# Fitting a nanobody to the helical face of a RelE/ParE toxin

A surface that sets carboxylates beside exposed hydrophobic groups poses two chemical problems at once: a binder must cover the nonpolar patch while replacing the water it strips from nearby charges. Such a site lay on the helices of this target, a type II toxin-antitoxin system RelE/ParE family toxin from Planctomycetia. All structures and binding effects here came from computation, and none was tested experimentally.

Target sequence: MGVAAWTPVAEEDLDDILFQIAVVDGRPETAERIYGEIRDRANEHAARNLPPVKHPLAPSEWSYFRHKRWLLFYRLHTNGIEVMRLIDGVRDLPRQLPENE

Starting nanobody: QVQLVESGGGPVEAGGSLRLSCAASGRTSSIKYLAWFRQAPGKEREFLSVLRQSSGITSIADSVKGRFTMSRDPAKITVYLQMNGLKPEDTAVYYCAARSGGTYSGVTNWEEYADWGQGTQVTVSS

Structure prediction before any mutation:
Amino acid sequence: MGVAAWTPVAEEDLDDILFQIAVVDGRPETAERIYGEIRDRANEHAARNLPPVKHPLAPSEWSYFRHKRWLLFYRLHTNGIEVMRLIDGVRDLPRQLPENE
Amino acid sequence: QVQLVESGGGPVEAGGSLRLSCAASGRTSSIKYLAWFRQAPGKEREFLSVLRQSSGITSIADSVKGRFTMSRDPAKITVYLQMNGLKPEDTAVYYCAARSGGTYSGVTNWEEYADWGQGTQVTVSS
Repeated sequence: MGVAAWTPVAEEDLDDILFQIAVVDGRPETAERIYGEIRDRANEHAARNLPPVKHPLAPSEWSYFRHKRWLLFYRLHTNGIEVMRLIDGVRDLPRQLPENE
Repeated sequence: QVQLVESGGGPVEAGGSLRLSCAASGRTSSIKYLAWFRQAPGKEREFLSVLRQSSGITSIADSVKGRFTMSRDPAKITVYLQMNGLKPEDTAVYYCAARSGGTYSGVTNWEEYADWGQGTQVTVSS
């Protein structure tokens, strides 16, 4: 379990979060720090053999962890983890996640 | 390729209002960011506003905040710039631009935009 690979959807989730912080809220240094934190946390998680944590609203094959207010959803992958979604845990989770999994 | 066509410019008296439109066509599903810029004679293009296409969320440059607002019609991929309280210093060519790649970090930099309209002239008389 060496690296975190990011799906195109997860990359867009991250860009959406950073657009809000850097451009809308006018805090580009904070956005740069959050970017690094999220990337590093995902790679650290991929390098560890932690027991999976499941979310009742997510597909059964996905696991997740929290970084600050955000939930990072992933599935296990031959070479680490695959980040499927990065979702604001304060917002409407049912609308952001796939329903039938 | 994305094509952009601005409209709605023209002469206006100081204190007046205009609404600019930008109609996008072509490979519009690839658009990630849409922005308004303006260019006064002898000056560089100035960032005015940006819209993130996926969320519809906008940001307005501080220099025009409170007077200009950006909006869209997602059914037609048309974005608008509502300009109120116009001043002679707002006289410029107004451009719509689209960006299909990259990240949030370049959205205020005109050099990061690949697709541009022809521009529409706004002339504010005193």

Numbering is sequential along each chain rather than following an antibody scheme. Every substitution was in the binder and was made on the best design so far.

## Arg52Ile + Tyr104Phe

Relative to the starting design, Arg52Ile + Tyr104Phe greatly weakened the predicted association. Arg52 in CDR2 had formed salt bridges with the target's Glu12, Asp15 and Asp16, while Tyr104 in CDR3 lay against its Leu18, Phe19, Ala22 and Ala31. The variant gave no reliable pose, so the lost charge and the lost hydroxyl could not be weighed separately.

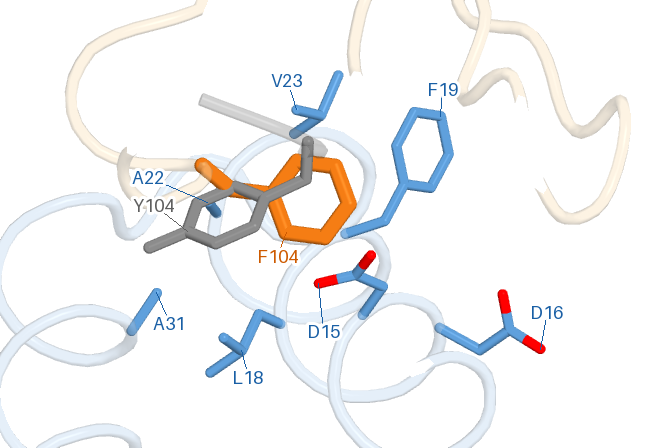
Tyr104Phe near target Asp15, Leu18, Phe19 and Ala22, with the old side chain gray, the new one orange and target residues blue. Each close-up shows one of several predicted models, with close polar atoms joined by dashes; only those that persist from model to model count as bonds in the text.

## Tyr33Arg + Ser59Phe + Thr103Val

With Tyr33Arg + Ser59Phe + Thr103Val, predicted affinity worsened sharply, and no dependable complex emerged. Tyr33 in CDR1 had hydrogen-bonded to target Asp15 and touched Phe19, Ser59 in CDR2 had bonded to the backbone of target Val23, and Thr103 in CDR3 had only grazed Asp15. Phenylalanine cannot reproduce the serine's hydrogen bond, one possible cost among several.

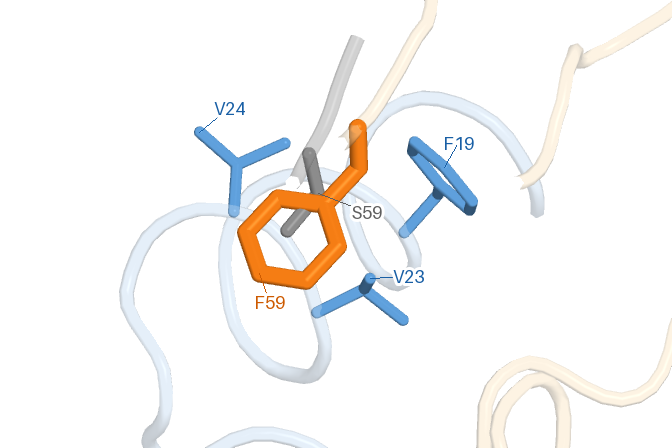
Ser59Phe beside target Phe19, Val23 and Val24.

## Arg52Tyr + Gly101Lys + Glu112Asp

Arg52Tyr + Gly101Lys + Glu112Asp was a probable severe impairment in the model, which could not place the binder with confidence. Neither CDR3 position had held a steady contact, so suspicion fell on position 52, where neutral tyrosine could not offset the target's clustered acids.

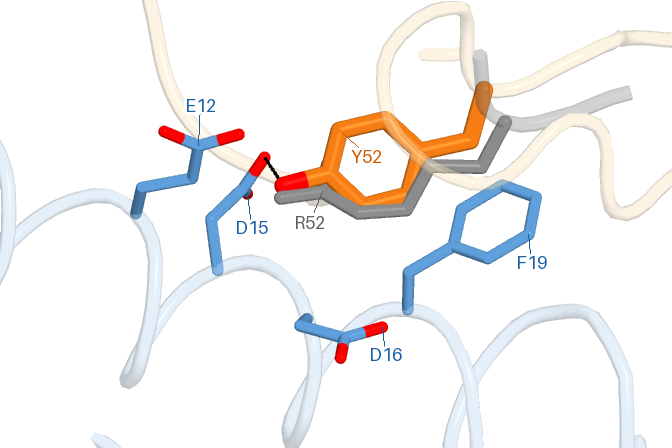
Arg52Tyr with target Glu12, Asp15, Asp16 and Phe19.

## Ser55Ile

For Ser55Ile, the predicted outcome was a gain of affinity. The CDR2 serine had scarcely reached target Asp16, whereas isoleucine packed against it, and neighboring Ser54 gained a hydrogen bond to the same aspartate. This snugger fit apparently outweighed the loss of binder Lys32's salt bridge to Asp15 and some Arg52 contacts. The substitution was carried forward.

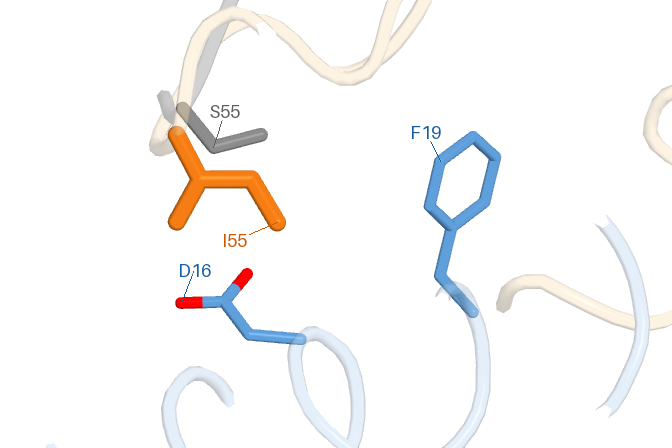
Ser55Ile beside target Asp16 and Phe19.

## Ser54Gly + Ile57Leu

When Ser54Gly + Ile57Leu was tried, modeled binding dropped. In CDR2, Leu57 settled against target Phe19, Gln20 and Val24, which isoleucine had only brushed, but glycine gave up the hydrogen bond to Asp16. The extra packing may not have repaid that polar contact.

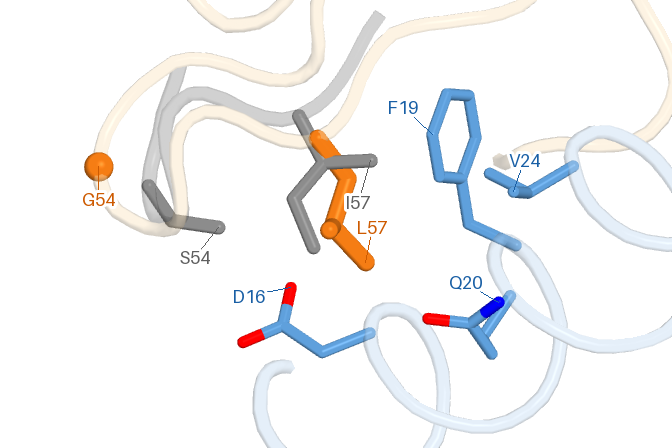
Ile57Leu and Ser54Gly with target Asp16, Phe19, Gln20 and Val24.

## Arg52Gly + Ile55Leu + Tyr104Phe

Arg52Gly + Ile55Leu + Tyr104Phe yielded a binder expected to grip far less firmly than the best design so far. It removed the arginine's salt bridges, reshaped the side chain against target Asp16 and deleted the tyrosine hydroxyl. With no credible pose, their shares remained unknown.

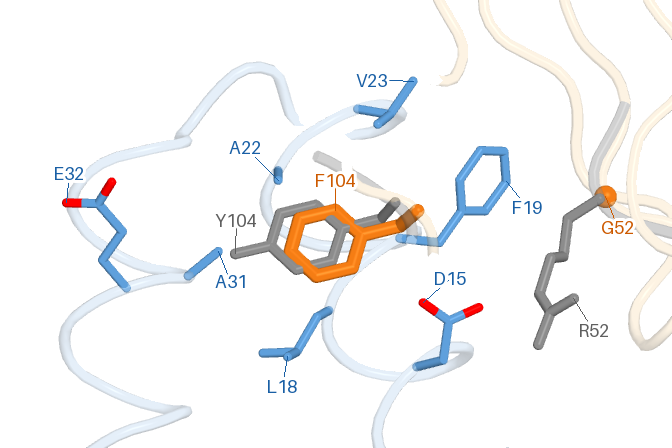
Tyr104Phe and Arg52Gly with target Asp15, Leu18, Phe19 and Ala22.

## Arg52Lys + Ser54Leu + Val107Ile

Relative to the best design so far, Arg52Lys + Ser54Leu + Val107Ile weakened the computed association. Lysine kept the salt bridges to the target's acids, and Ile107 in CDR3 touched target Val23 as valine had. The clearest loss was again Ser54's hydrogen bond to Asp16, suggesting that the hydroxyl mattered, although it was never tested alone.

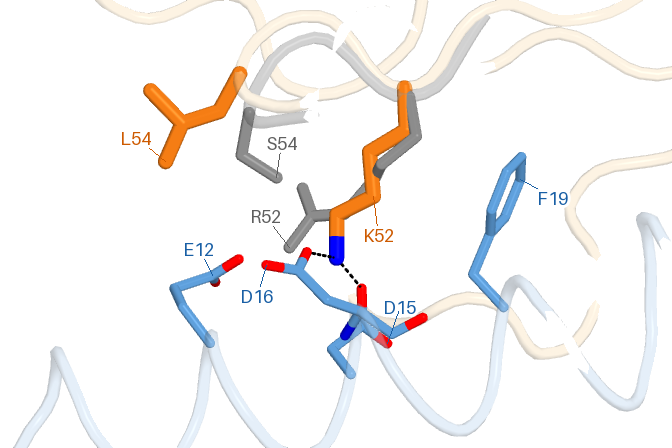
Arg52Lys and Ser54Leu with target Glu12, Asp15, Asp16 and Phe19.

## Thr58His + Thr103Tyr + Tyr104Arg

With Thr58His + Thr103Tyr + Tyr104Arg, predicted affinity worsened greatly. Arg104 made no lasting contact, plausibly because a charged side chain suited the nonpolar patch poorly. Tyr103 took over much of the old tyrosine's role at target Asp15, Leu18, Phe19 and Ala22, but binder Tyr33 and Ser59 lost their hydrogen bonds. His58 in CDR2 stayed at the fringe, near target Val24.

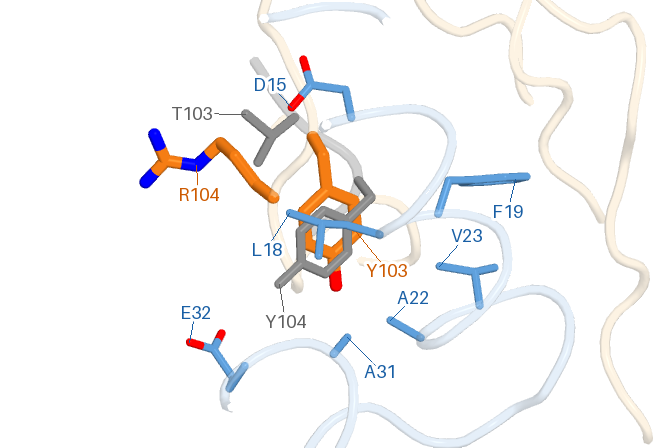
Tyr104Arg and Thr103Tyr with target Asp15, Leu18, Phe19 and Ala22.

## Thr58Ser + Tyr104Ser + Val107Ala

Thr58Ser + Tyr104Ser + Val107Ala was a probable major impairment, with no trustworthy modeled pose. Thr58 had been marginal, but the other two residues had covered nonpolar target surface, including Val23. Shrinking both presumably left too little to bury it.

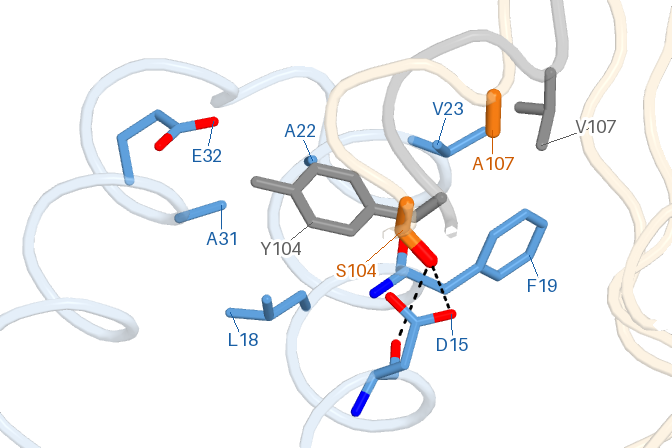
Tyr104Ser and Val107Ala with target Leu18, Phe19, Ala22 and Val23.

## Ile57Val + Thr58Glu + Thr103Ser

For Ile57Val + Thr58Glu + Thr103Ser, the predicted outcome was a loss of affinity. Val57 rested on target Val24, positions 58 and 103 remained peripheral, and binder Tyr104 slipped off Val23. Adding a carboxylate near an acidic target may have hurt, but the contacts offered no clear explanation.

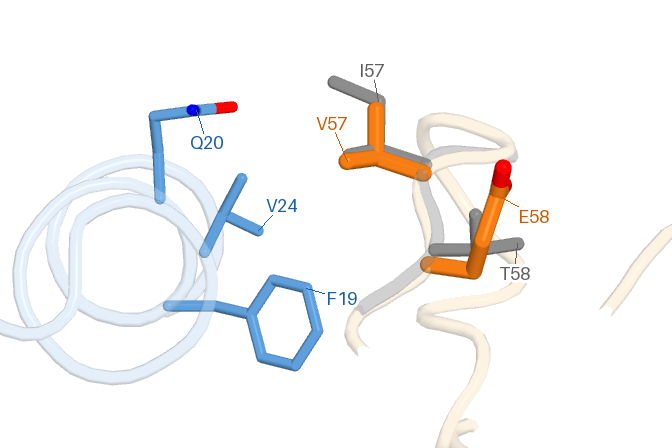
Ile57Val and Thr58Glu near target Phe19, Gln20 and Val24.

## Ile55Phe + Thr103Ile + Tyr104Phe

When Ile55Phe + Thr103Ile + Tyr104Phe was tried, modeled binding fell steeply and the pose became uncertain. The variant enlarged residues beside target Asp16 and Asp15 and removed the tyrosine hydroxyl. Every variant containing Phe104 had fared badly, hinting that a ring alone was insufficient, but each had carried other substitutions.

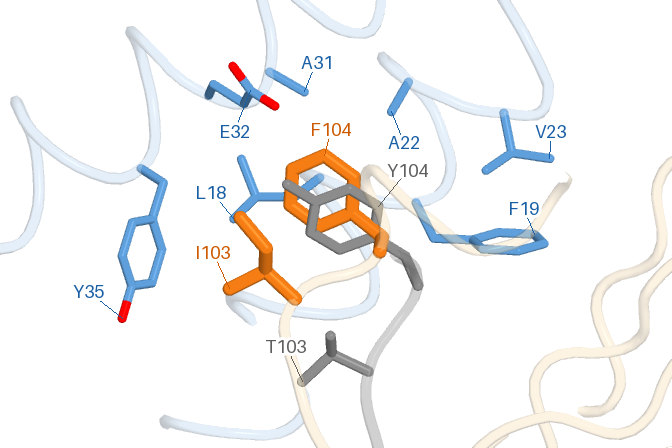
Tyr104Phe and Thr103Ile with target Leu18, Phe19, Ala22 and Ala31.

## Tyr33Val + Ser59Glu

Tyr33Val + Ser59Glu yielded a binder predicted to hold the target much less firmly, with no settled pose. Valine lacked the reach and hydroxyl that had engaged target Phe19 and Asp15. Glutamate brought charge to where serine had nestled against Val23 and Val24. Either could have been responsible.

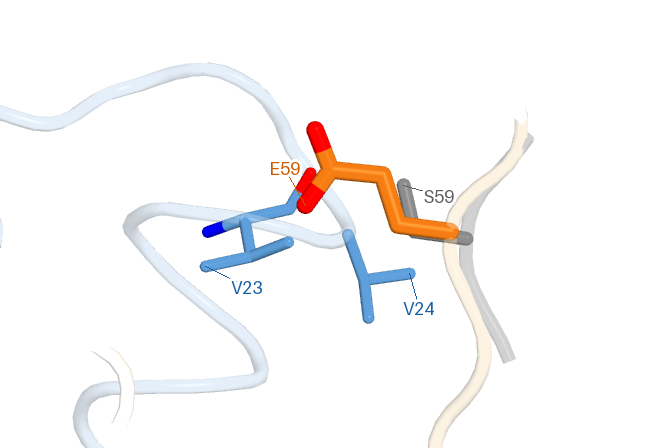
Ser59Glu, overlaid on the earlier design's pose, beside target Val23 and Val24.

## Ile55Phe

Relative to the best design so far, Ile55Phe alone weakened the predicted association. The ring still packed on target Asp16, and binder Lys32 and Arg52 even regained contacts, so the contacts did not explain the decline. Isoleucine's compact, branched shape may simply have fitted better.

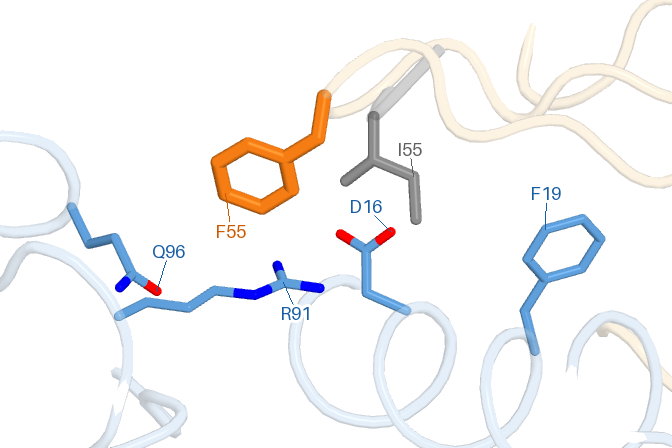
Ile55Phe with target Asp16, Phe19, Arg91 and Gln96.

## Val50Phe + Tyr104Leu

With Val50Phe + Tyr104Leu, computed affinity worsened markedly, and no convincing complex formed. Both original residues had touched target Phe19. A ring at position 50 in CDR2 may have crowded it, while leucine probably could not span the patch that tyrosine had covered.

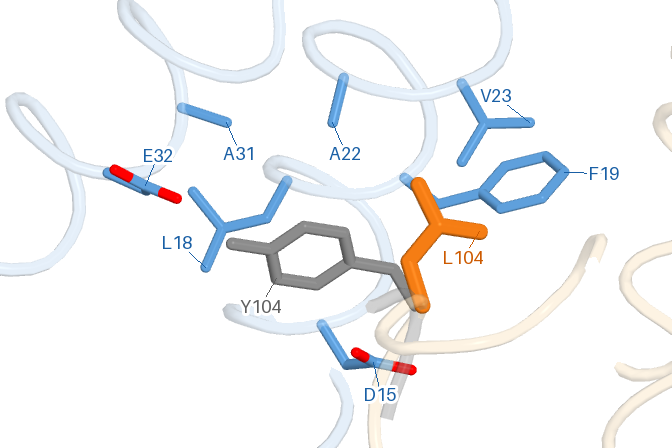
Tyr104Leu, overlaid on the earlier design's pose, with target Leu18, Phe19, Ala22 and Ala31.

## Ile57Ala + Thr108Tyr

Ile57Ala + Thr108Tyr was a probable improvement in the model. Alanine packed on target Phe19, which the larger isoleucine had only skimmed, and Tyr108 reached Val23 from a CDR3 position that had lacked any steady contact. Binder Arg52 also recovered its hydrogen bond to the Glu12 backbone, while Ser59 left Val24. A closer approach and added nonpolar cover may both have helped, and the pair was carried forward.

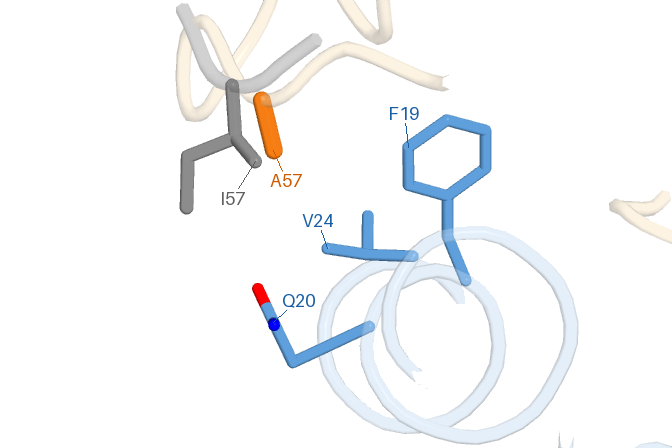
Ile57Ala beside target Phe19, Gln20 and Val24.

## Arg52Ile

For Arg52Ile alone, the predicted outcome was a loss of affinity. Isoleucine still packed on target Asp16 and Phe19, but the salt bridges to Glu12, Asp15 and Asp16 disappeared, and binder Lys32 switched from Glu12 to Asp15. This isolated change suggested that packing could not replace the arginine's charged, hydrogen-bonding tip.

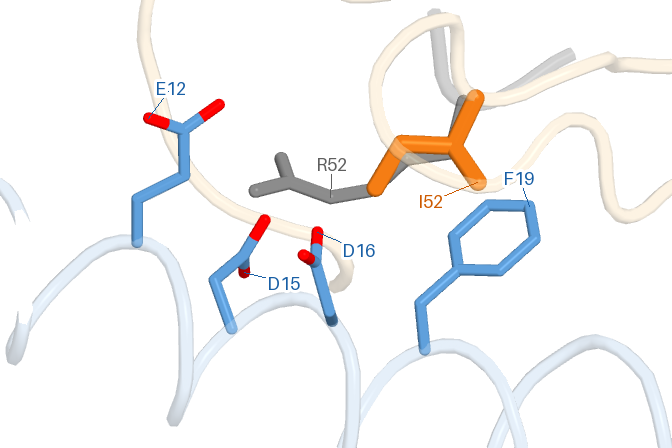
Arg52Ile with target Glu12, Asp15, Asp16 and Phe19.

## Gly101Lys + Ser105Arg + Ala114Asp

When Gly101Lys + Ser105Arg + Ala114Asp was tried, modeled binding rose. None of these CDR3 positions had been in steady contact, and Lys101 and Asp114 still were not. Arg105, however, formed a salt bridge with target Glu32, and binder Tyr104 gained a hydrogen bond to it. Engaging this additional acid probably offset the hydrogen bonds that Arg52 and Ser59 lost to the target backbone, although no variant isolated Arg105. All three substitutions were kept.

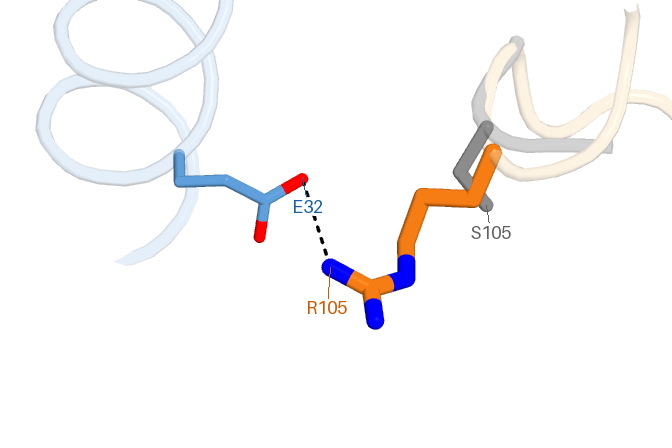
Ser105Arg with target Glu32.

## What the predictions favor at this site

The best design overall combined Ser55Ile, Ile57Ala, Gly101Lys, Ser105Arg, Thr108Tyr and Ala114Asp. Its modeled interface was confident, and its predicted binding was far better than that of the start.

Final sequence: QVQLVESGGGPVEAGGSLRLSCAASGRTSSIKYLAWFRQAPGKEREFLSVLRQSIGATSIADSVKGRFTMSRDPAKITVYLQMNGLKPEDTAVYYCAARSKGTYRGVYNWEEYDDWGQGTQVTVSS

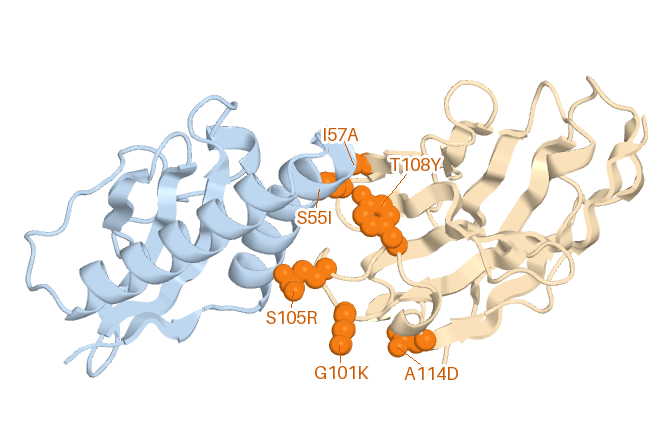
The final complex, with the target pale blue, the binder pale orange and side chains differing from the start as orange spheres.

The predictions favored a nonpolar center flanked by positive charges. Binder Tyr104 spanned target Leu18, Phe19, Ala22, Val23 and Ala31 while hydrogen-bonding to Glu32 and the Pro28 backbone. Binder Tyr33, Val50 and a small Ala57 surrounded Phe19, and Ser59 and Tyr108 covered Val23. On the flanks, binder Lys32, Arg52 and Arg105 paired with target Glu12, Asp16 and Glu32 respectively, with the Ser54 hydroxyl and a branched Ile55 also meeting Asp16.

The clearest things to avoid, each predicted to weaken binding on its own, were isoleucine in place of the arginine at 52 and phenylalanine at 55. The models also disfavored replacing Tyr104, Tyr33 or Ser54, enlarging Val50, and putting bulk or negative charge at 59, though that evidence came only from combined substitutions.